Designing a minibinder for a NIPSNAP domain protein

The target is a NIPSNAP domain-containing protein from Mycobacteriales.

Target sequence: MADQRIHIVDRVTTEPGRGRAFADAYLSDYVPQAVRTGMTLDRVLVSPPVWLEDDGNTVTAIWTVSGHEQWWQTAIARRFDAGFADFWDRVEPMVAQRSRSMAATAESVEDLCRV

Starting binder sequence: MRVLSEEELVELLRRIKDKDEEAVEELIDYLVAVYPGEVAKAAIFIGGLILEEPTEEKALEIGKKLKEIWDESQ

Modelled complex:
Amino acid sequence: MADQRIHIVDRVTTEPGRGRAFADAYLSDYVPQAVRTGMTLDRVLVSPPVWLEDDGNTVTAIWTVSGHEQWWQTAIARRFDAGFADFWDRVEPMVAQRSRSMAATAESVEDLCRV
Amino acid sequence: MRVLSEEELVELLRRIKDKDEEAVEELIDYLVAVYPGEVAKAAIFIGGLILEEPTEEKALEIGKKLKEIWDESQ
């Protein structure tokens, strides 16, 4: 079975001392609404693996969808549901920088782009 | 359904950037109907990037790339 999975990666660098608070908010407020759109949460990683007081942590959330159709459906839902923007607005004071990317395993990329 | 110009693709992407949900359906329908099957999935992924990064810069970049994919598939 060809692997059609697409991963969505949130990477958030927090303001100093705000790593735990951001991670807690993400898990409590972002994750449930994202799951309701059909995404599967693989893991949330914290770097370094200690809560820093005088520096920010990097929090990385890795999500999976099962193919381009599910990705498209969940991307539309996230784009047009105000709850996602509301979350990011609420956590903005804790966030120094964030990005989102889409990824696949290197070996699956060619098959993902084929009919 | 006819092939859109780069300018028409960019304008459709701008509508999505500006939260016009009808434009999303128009883009999906266009990519599914017009692009050859061997590149249709790639076009769909690339077009959908506007949903993840809804900026003017990305709309321009994606419009250009979608047109390039079409031209190269002919």

All structures and binding effects described here are computed predictions, not laboratory measurements.

The first step puts tyrosine in place of both Lys17 and Gly37 of the binder, and this variant is predicted to lose affinity. The Lys17 backbone originally hydrogen bonds to target Arg79, while Gly37, in a loop, grazes target Val115. The variant cannot be placed reliably on the target, so the cause is unclear. The starting design remains the current lead.

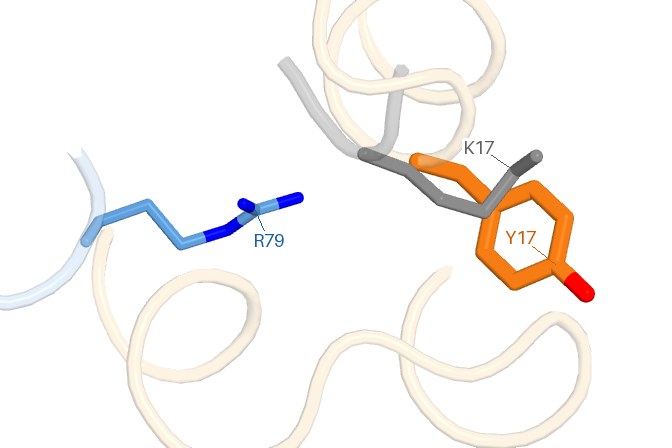
Tyrosine in place of Lys17 near target Arg79, with the old side chain gray, the new one orange and target residues blue. Only one of the repeated predictions is pictured each time, with dashes for its possible hydrogen bonds; the text goes by what most predictions agree on, which may be fewer bonds.

Valine in place of Asp20, with tryptophan in place of Phe45, is predicted to be detrimental to binding. Asp20 only brushes target Phe80, but Phe45, on the third helix, nestles among target Ile6, His68, Trp71 and Leu112. Tryptophan may be too large for that pocket, though no dependable complex emerges and either mutation could be responsible.

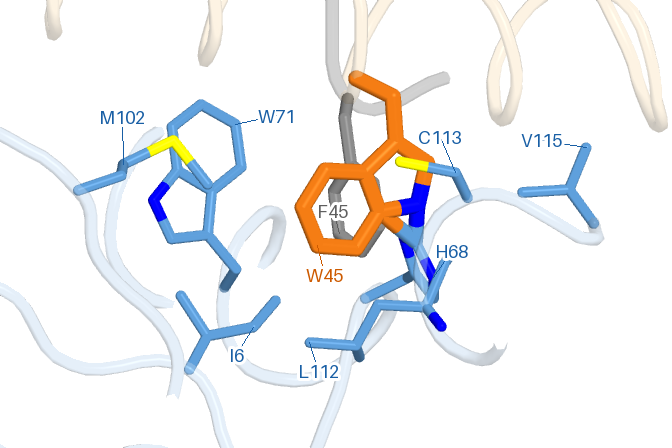
Tryptophan in place of Phe45, among target Ile6, His68, Trp71 and Leu112.

The model suggests that tyrosine in place of Ile28, with lysine in place of Gly37, leaves affinity higher than before. On the second helix, Tyr28 lies against target Trp72 as isoleucine did, now pairing one aromatic ring with another. Lys37 makes fuller contact with target Val115. Binder Val24 also reaches target Trp72, while binder Glu52 loses its hydrogen bond to target Trp71. Either mutation may supply the gain, and both enter the current lead.

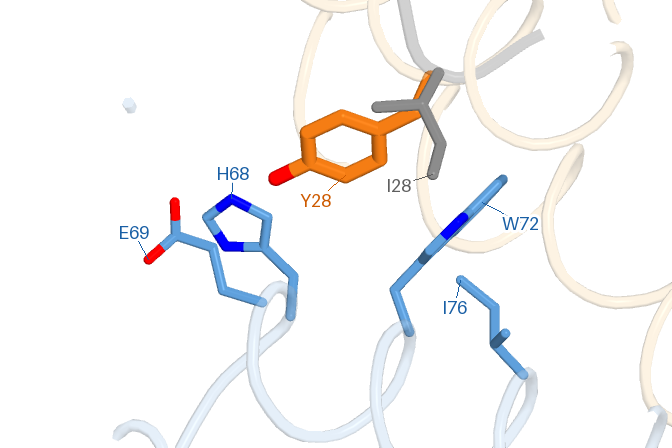
Tyrosine in place of Ile28, near target His68, Glu69, Trp72 and Ile76.

Relative to the current lead, phenylalanine in place of Tyr28 weakens the predicted association. The ring still meets target Trp72, but contacts shift elsewhere: binder Lys41 no longer rests on target Arg114, nor binder Leu51 on target Ile76. Only a hydroxyl has been removed, so that group appears useful, although these contacts do not show why. Tyr28 stays.

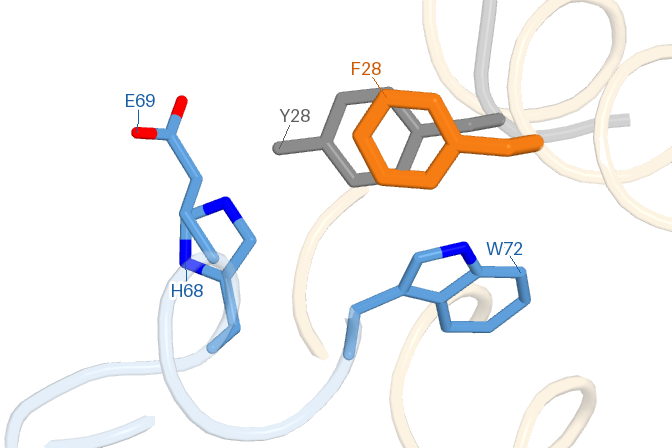
Phenylalanine in place of Tyr28, near target His68, Glu69 and Trp72.

A variant with tyrosine in place of Phe45 and tryptophan in place of Gly48 is expected to lose a great deal of affinity. Phe45 occupies a largely nonpolar pocket, and Gly48 sits close to target Trp71 and Trp72. A buried hydroxyl could be costly, as could a bulky ring where there was no side chain, but the variant's position is too uncertain to tell.

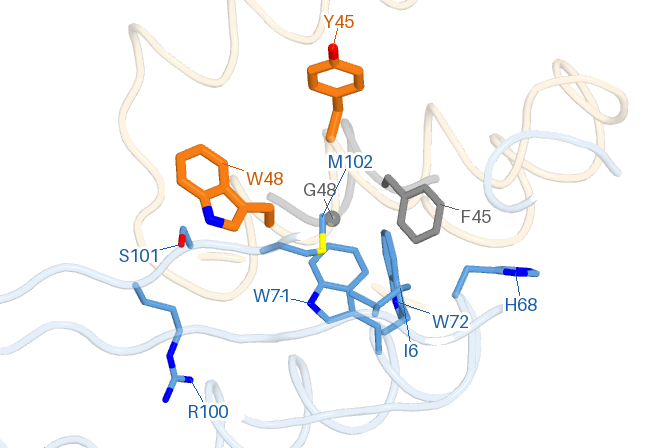
Tyrosine in place of Phe45 and tryptophan in place of Gly48, overlaid on the earlier design's pose near target His68, Trp71, Trp72 and Met102.

Applied alone, arginine in place of Phe45 is predicted to be highly detrimental to binding. The phenyl ring touches target Ile6, His68, Trp71, Met102 and Leu112, and with arginine the model finds no convincing fit. The likely reason is that this pocket suits a flat, nonpolar group and offers little to compensate for burying a charge.

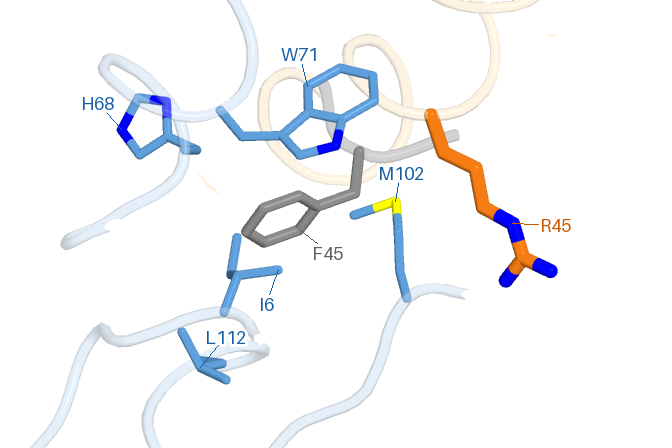
Arginine in place of Phe45, among target Ile6, His68, Trp71, Met102 and Leu112.

According to the model, serine in place of Leu51 leaves affinity far lower than before. From the third helix, leucine covers target Trp72, Ala75, Ile76 and Arg79. Small, polar serine probably cannot cover that mostly hydrophobic surface, and the binder no longer has a well-defined position.

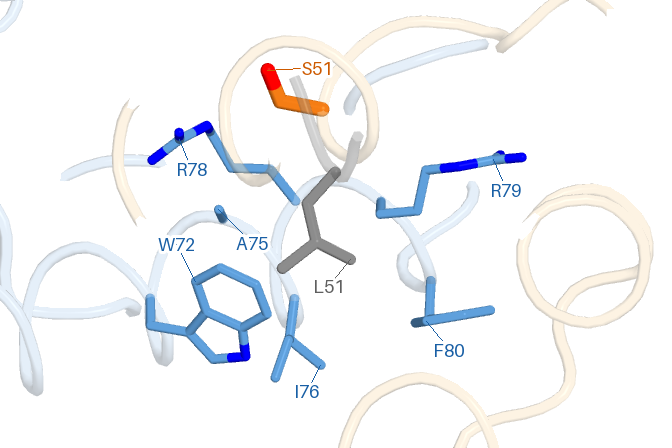
Serine in place of Leu51, facing target Trp72, Ala75, Ile76 and Arg79.

Aspartate in place of Ile16, together with phenylalanine in place of Leu49, greatly weakens the modelled association. Both original residues make only light contact, Ile16 with target Arg79 and Leu49 with target Trp71 and Met102. The resulting complex is unreliable. Aspartate might unsettle the binder's first helix, or phenylalanine might crowd the interface.

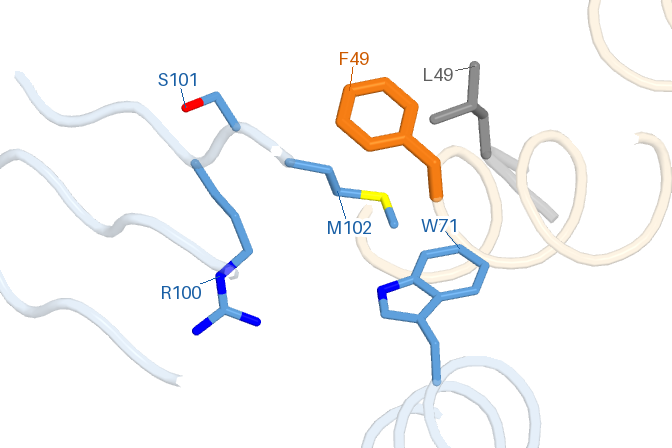
Phenylalanine in place of Leu49, near target Trp71, Arg100 and Met102.

With glutamate in place of Gly48 and tyrosine in place of Glu52, the binder is predicted to lose much of its affinity. Glu52 forms salt bridges with target Arg78 and Arg100, which neutral tyrosine cannot reproduce, and Glu48 would put a charge beside target Trp71 and Trp72. Either could hurt, and there is no trustworthy structure to separate them.

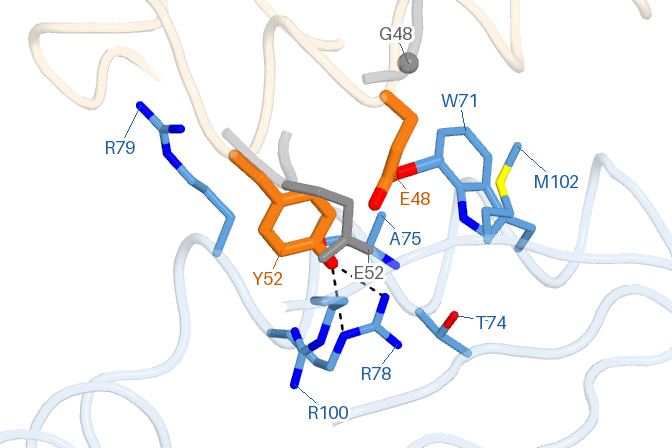
Tyrosine in place of Glu52 and glutamate in place of Gly48, near target Trp71, Arg78 and Arg100.

Glycine in place of Lys41 is predicted to be beneficial for binding. This lysine, early in the third helix, lies against target His68, Cys113 and Arg114, and hydrogen bonds to target Gln4 and the Arg114 backbone. With glycine, the chains pair backbone to backbone: binder Gly41 and Ala42 hydrogen bond to target Cys113, and binder Lys37 trades its packing against target Val115 for a similar bond. Removing the side chain seems to let the target's tail draw closer. Gly41 joins the current lead.

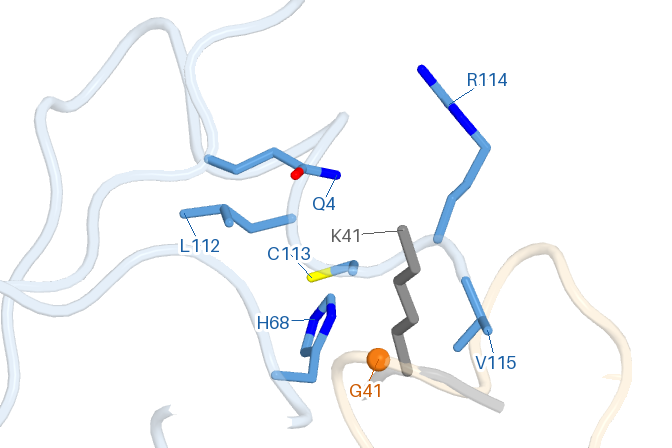
Glycine in place of Lys41, near target Gln4, His68, Cys113 and Arg114.

The model suggests that leucine in place of Glu38, with isoleucine in place of Gly41, leaves affinity much lower. The loop residue Glu38 only skims target Cys113 and Arg114, whereas Gly41 bonds to the Cys113 backbone. No clear binding arrangement results. Branched isoleucine plausibly obstructs the close approach that glycine allows, though Leu38 may contribute.

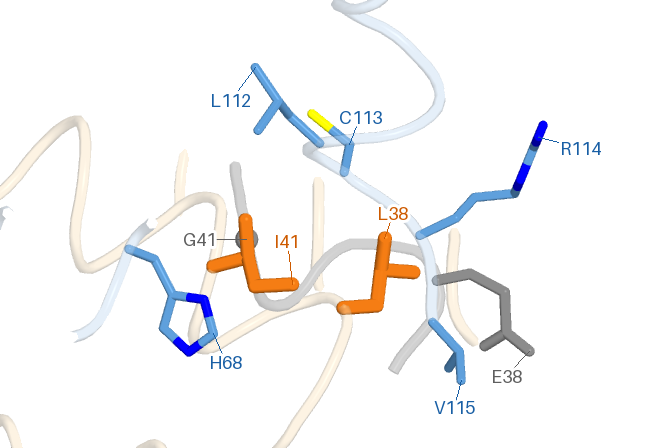
Isoleucine in place of Gly41 and leucine in place of Glu38, near target His68, Cys113 and Arg114.

Compared with the current lead, glycine in place of Lys19 plus proline in place of Leu49 strengthens the computed association. Lys19, in a loop, rests against target Arg79 and Phe80, bringing like charges together. Glycine makes only faint contact and presumably relieves that repulsion. Pro49 touches target Met102 less than leucine did. Meanwhile, the backbone of binder Ile16 gains a hydrogen bond to target Arg79, and binder Phe45 loses contact with target Trp71. Neither mutation is tested alone, and both carry forward.

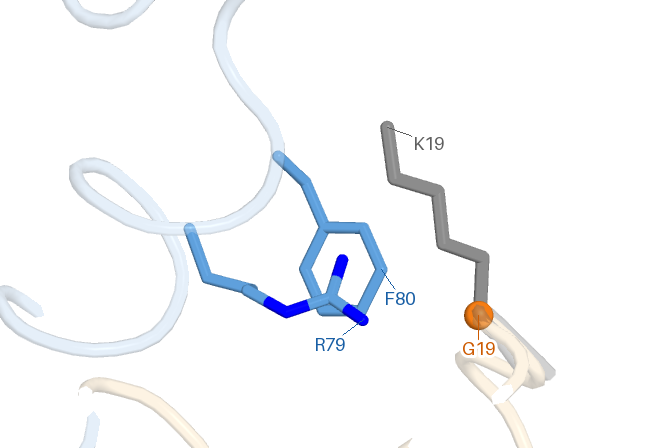
Glycine in place of Lys19, beside target Arg79 and Phe80.

The variant with leucine in place of both Ile16 and Val24 is expected to lose affinity sharply. Leu16 lacks the backbone hydrogen bond to target Arg79. On the second helix, Leu24 keeps valine's contacts with target Ile76 and Phe80 but loses Trp72. Both mutations preserve hydrophobic character, so shape or size is the more likely problem.

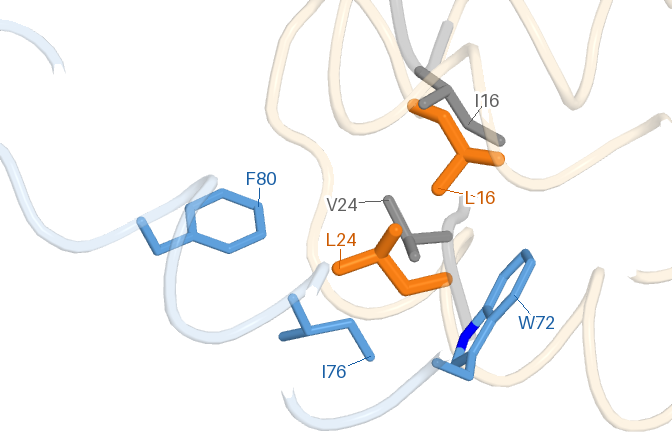
Leucine in place of Val24 and Ile16, with target Trp72, Ile76 and Phe80.

Glutamine in place of Lys17, with isoleucine in place of Glu38, is predicted to be very harmful to binding. Lys17 bonds to target Arg79 through its backbone, which glutamine could also do, and Glu38 hardly engages the target's tail. The model cannot settle on a complex, and the old contacts do not explain so large a loss.

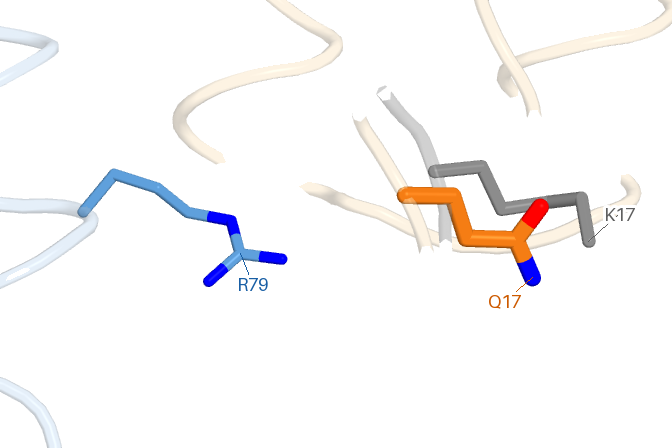
Glutamine in place of Lys17, beside target Arg79.

In the model, leucine in place of Val39 and tyrosine in place of Gly41 leave affinity far below that of the current lead. Position 39 loses its light touch on target Cys113. Tyr41 lies against target His68, Leu112 and Cys113, but glycine's backbone bond is gone, and binder Lys37 and Ala40 lose their hold on target Val115. The new ring contacts appear to be a poor trade for backbone pairing, although Leu39 may share the blame.

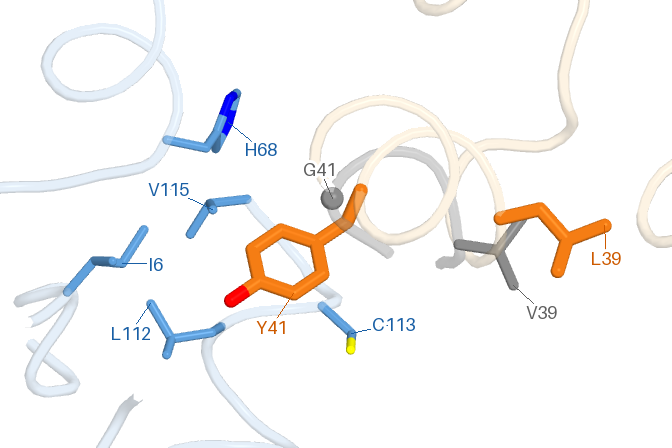
Tyrosine in place of Gly41 and leucine in place of Val39, near target His68, Leu112, Cys113 and Val115.

Alanine in place of Val24, with lysine in place of Pro49, strengthens the predicted association. Valine touches target Trp72, Ile76 and Phe80, while alanine keeps Ile76 and hydrogen bonds to Trp72 through its backbone. Binder Glu21 and Glu25 now reach target Ile76, and Glu25 bonds to target Gln73, suggesting that the second helix sits closer. Lys49 remains peripheral, near target Arg100 and Met102, but may suit a helix better than proline. Although binder Glu52 loses its salt bridge to target Arg78, the pair enters the current lead.

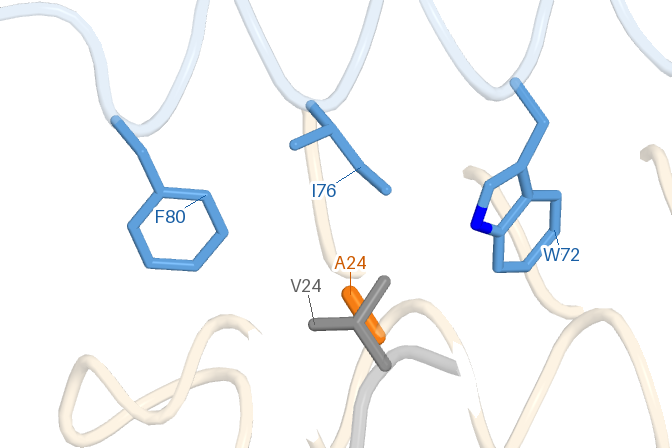
Alanine in place of Val24, facing target Trp72, Ile76 and Phe80.

A variant with tryptophan in place of Ala42 is predicted to lose affinity. Like alanine, tryptophan touches target Cys113 and bonds to its backbone, so the large ring finds no new partner. Elsewhere, binder Tyr28 loses a hydrogen bond to the backbone of target Glu69, and target Trp71 contacts binder Phe45 instead of Glu52. The added bulk may be nudging the binder out of position. Ala42 stays.

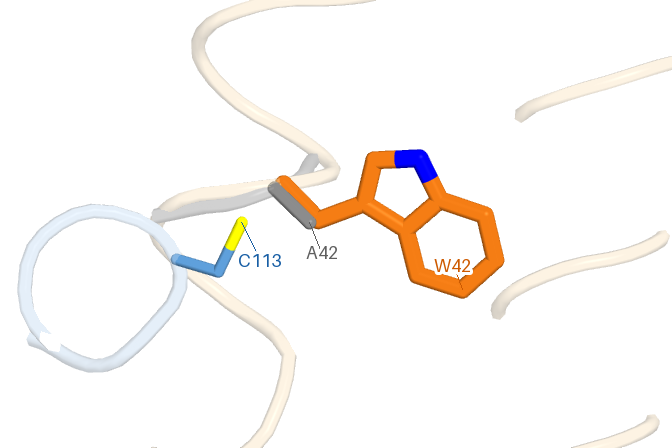
Tryptophan in place of Ala42, beside target Cys113.

Applied together, alanine in place of Gly47 and aspartate in place of Glu52 are predicted to be detrimental to binding. Ala47 makes firmer contact with target Trp72 than glycine did, but binder Leu31 loses its contact with that ring. Asp52 still reaches target Arg100 but no longer Trp71, perhaps because it is shorter. Either change could account for the loss, and neither is kept.

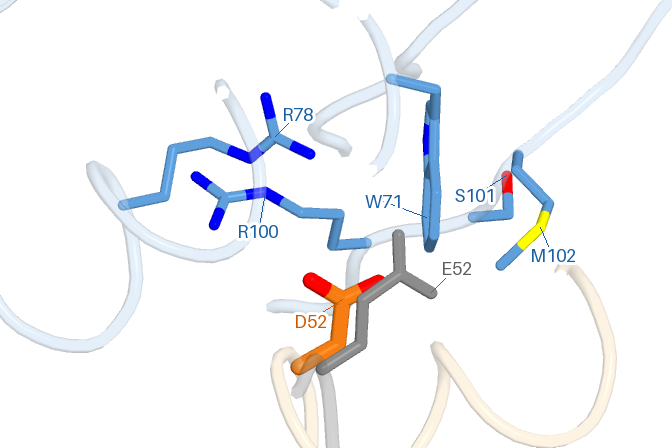
Aspartate in place of Glu52, near target Trp71, Arg78 and Arg100.

The best design overall carries Gly19, Ala24, Tyr28, Lys37, Gly41 and Lys49. It is predicted to bind far better than the starting design, and its interface is modelled with confidence.

Final binder sequence: MRVLSEEELVELLRRIKDGDEEAAEELYDYLVAVYPKEVAGAAIFIGGKILEEPTEEKALEIGKKLKEIWDESQ

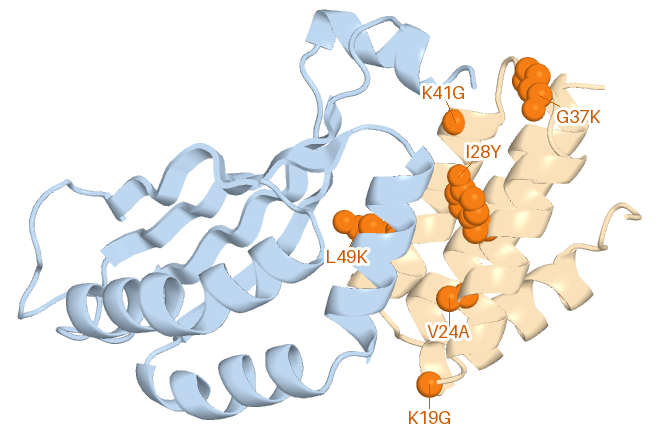
The whole final complex, with the target pale blue, the binder pale orange and side chains that differ from the start as orange spheres.

For this target, the predictions favor a binder with well-fitted hydrophobic anchors. Binder Phe45 fills the pocket formed by target Ile6, His68, Met102 and Leu112, while binder Leu51 covers the target helix from Trp72 to Arg79. Binder Leu27, Tyr28, Leu31 and Ile44 gather around target Trp72, with tyrosine preferred to phenylalanine at position 28, possibly for its bond to target Glu69. Glutamate appears to suit position 52, beside target Trp71 and Arg100.

Around these anchors, the predictions favor small residues that let the binder's backbone hydrogen bond to the target. The clearest case is Gly41, with Ala42, against target Cys113. Ala24 and Gly19 fit the same pattern, though each arrives with another mutation. The things to avoid are a charge at position 45, a small polar residue at 51, bulk at 41 or 42 and, less certainly, larger side chains at 24 or 48 and a positive charge at 19, next to target Arg79.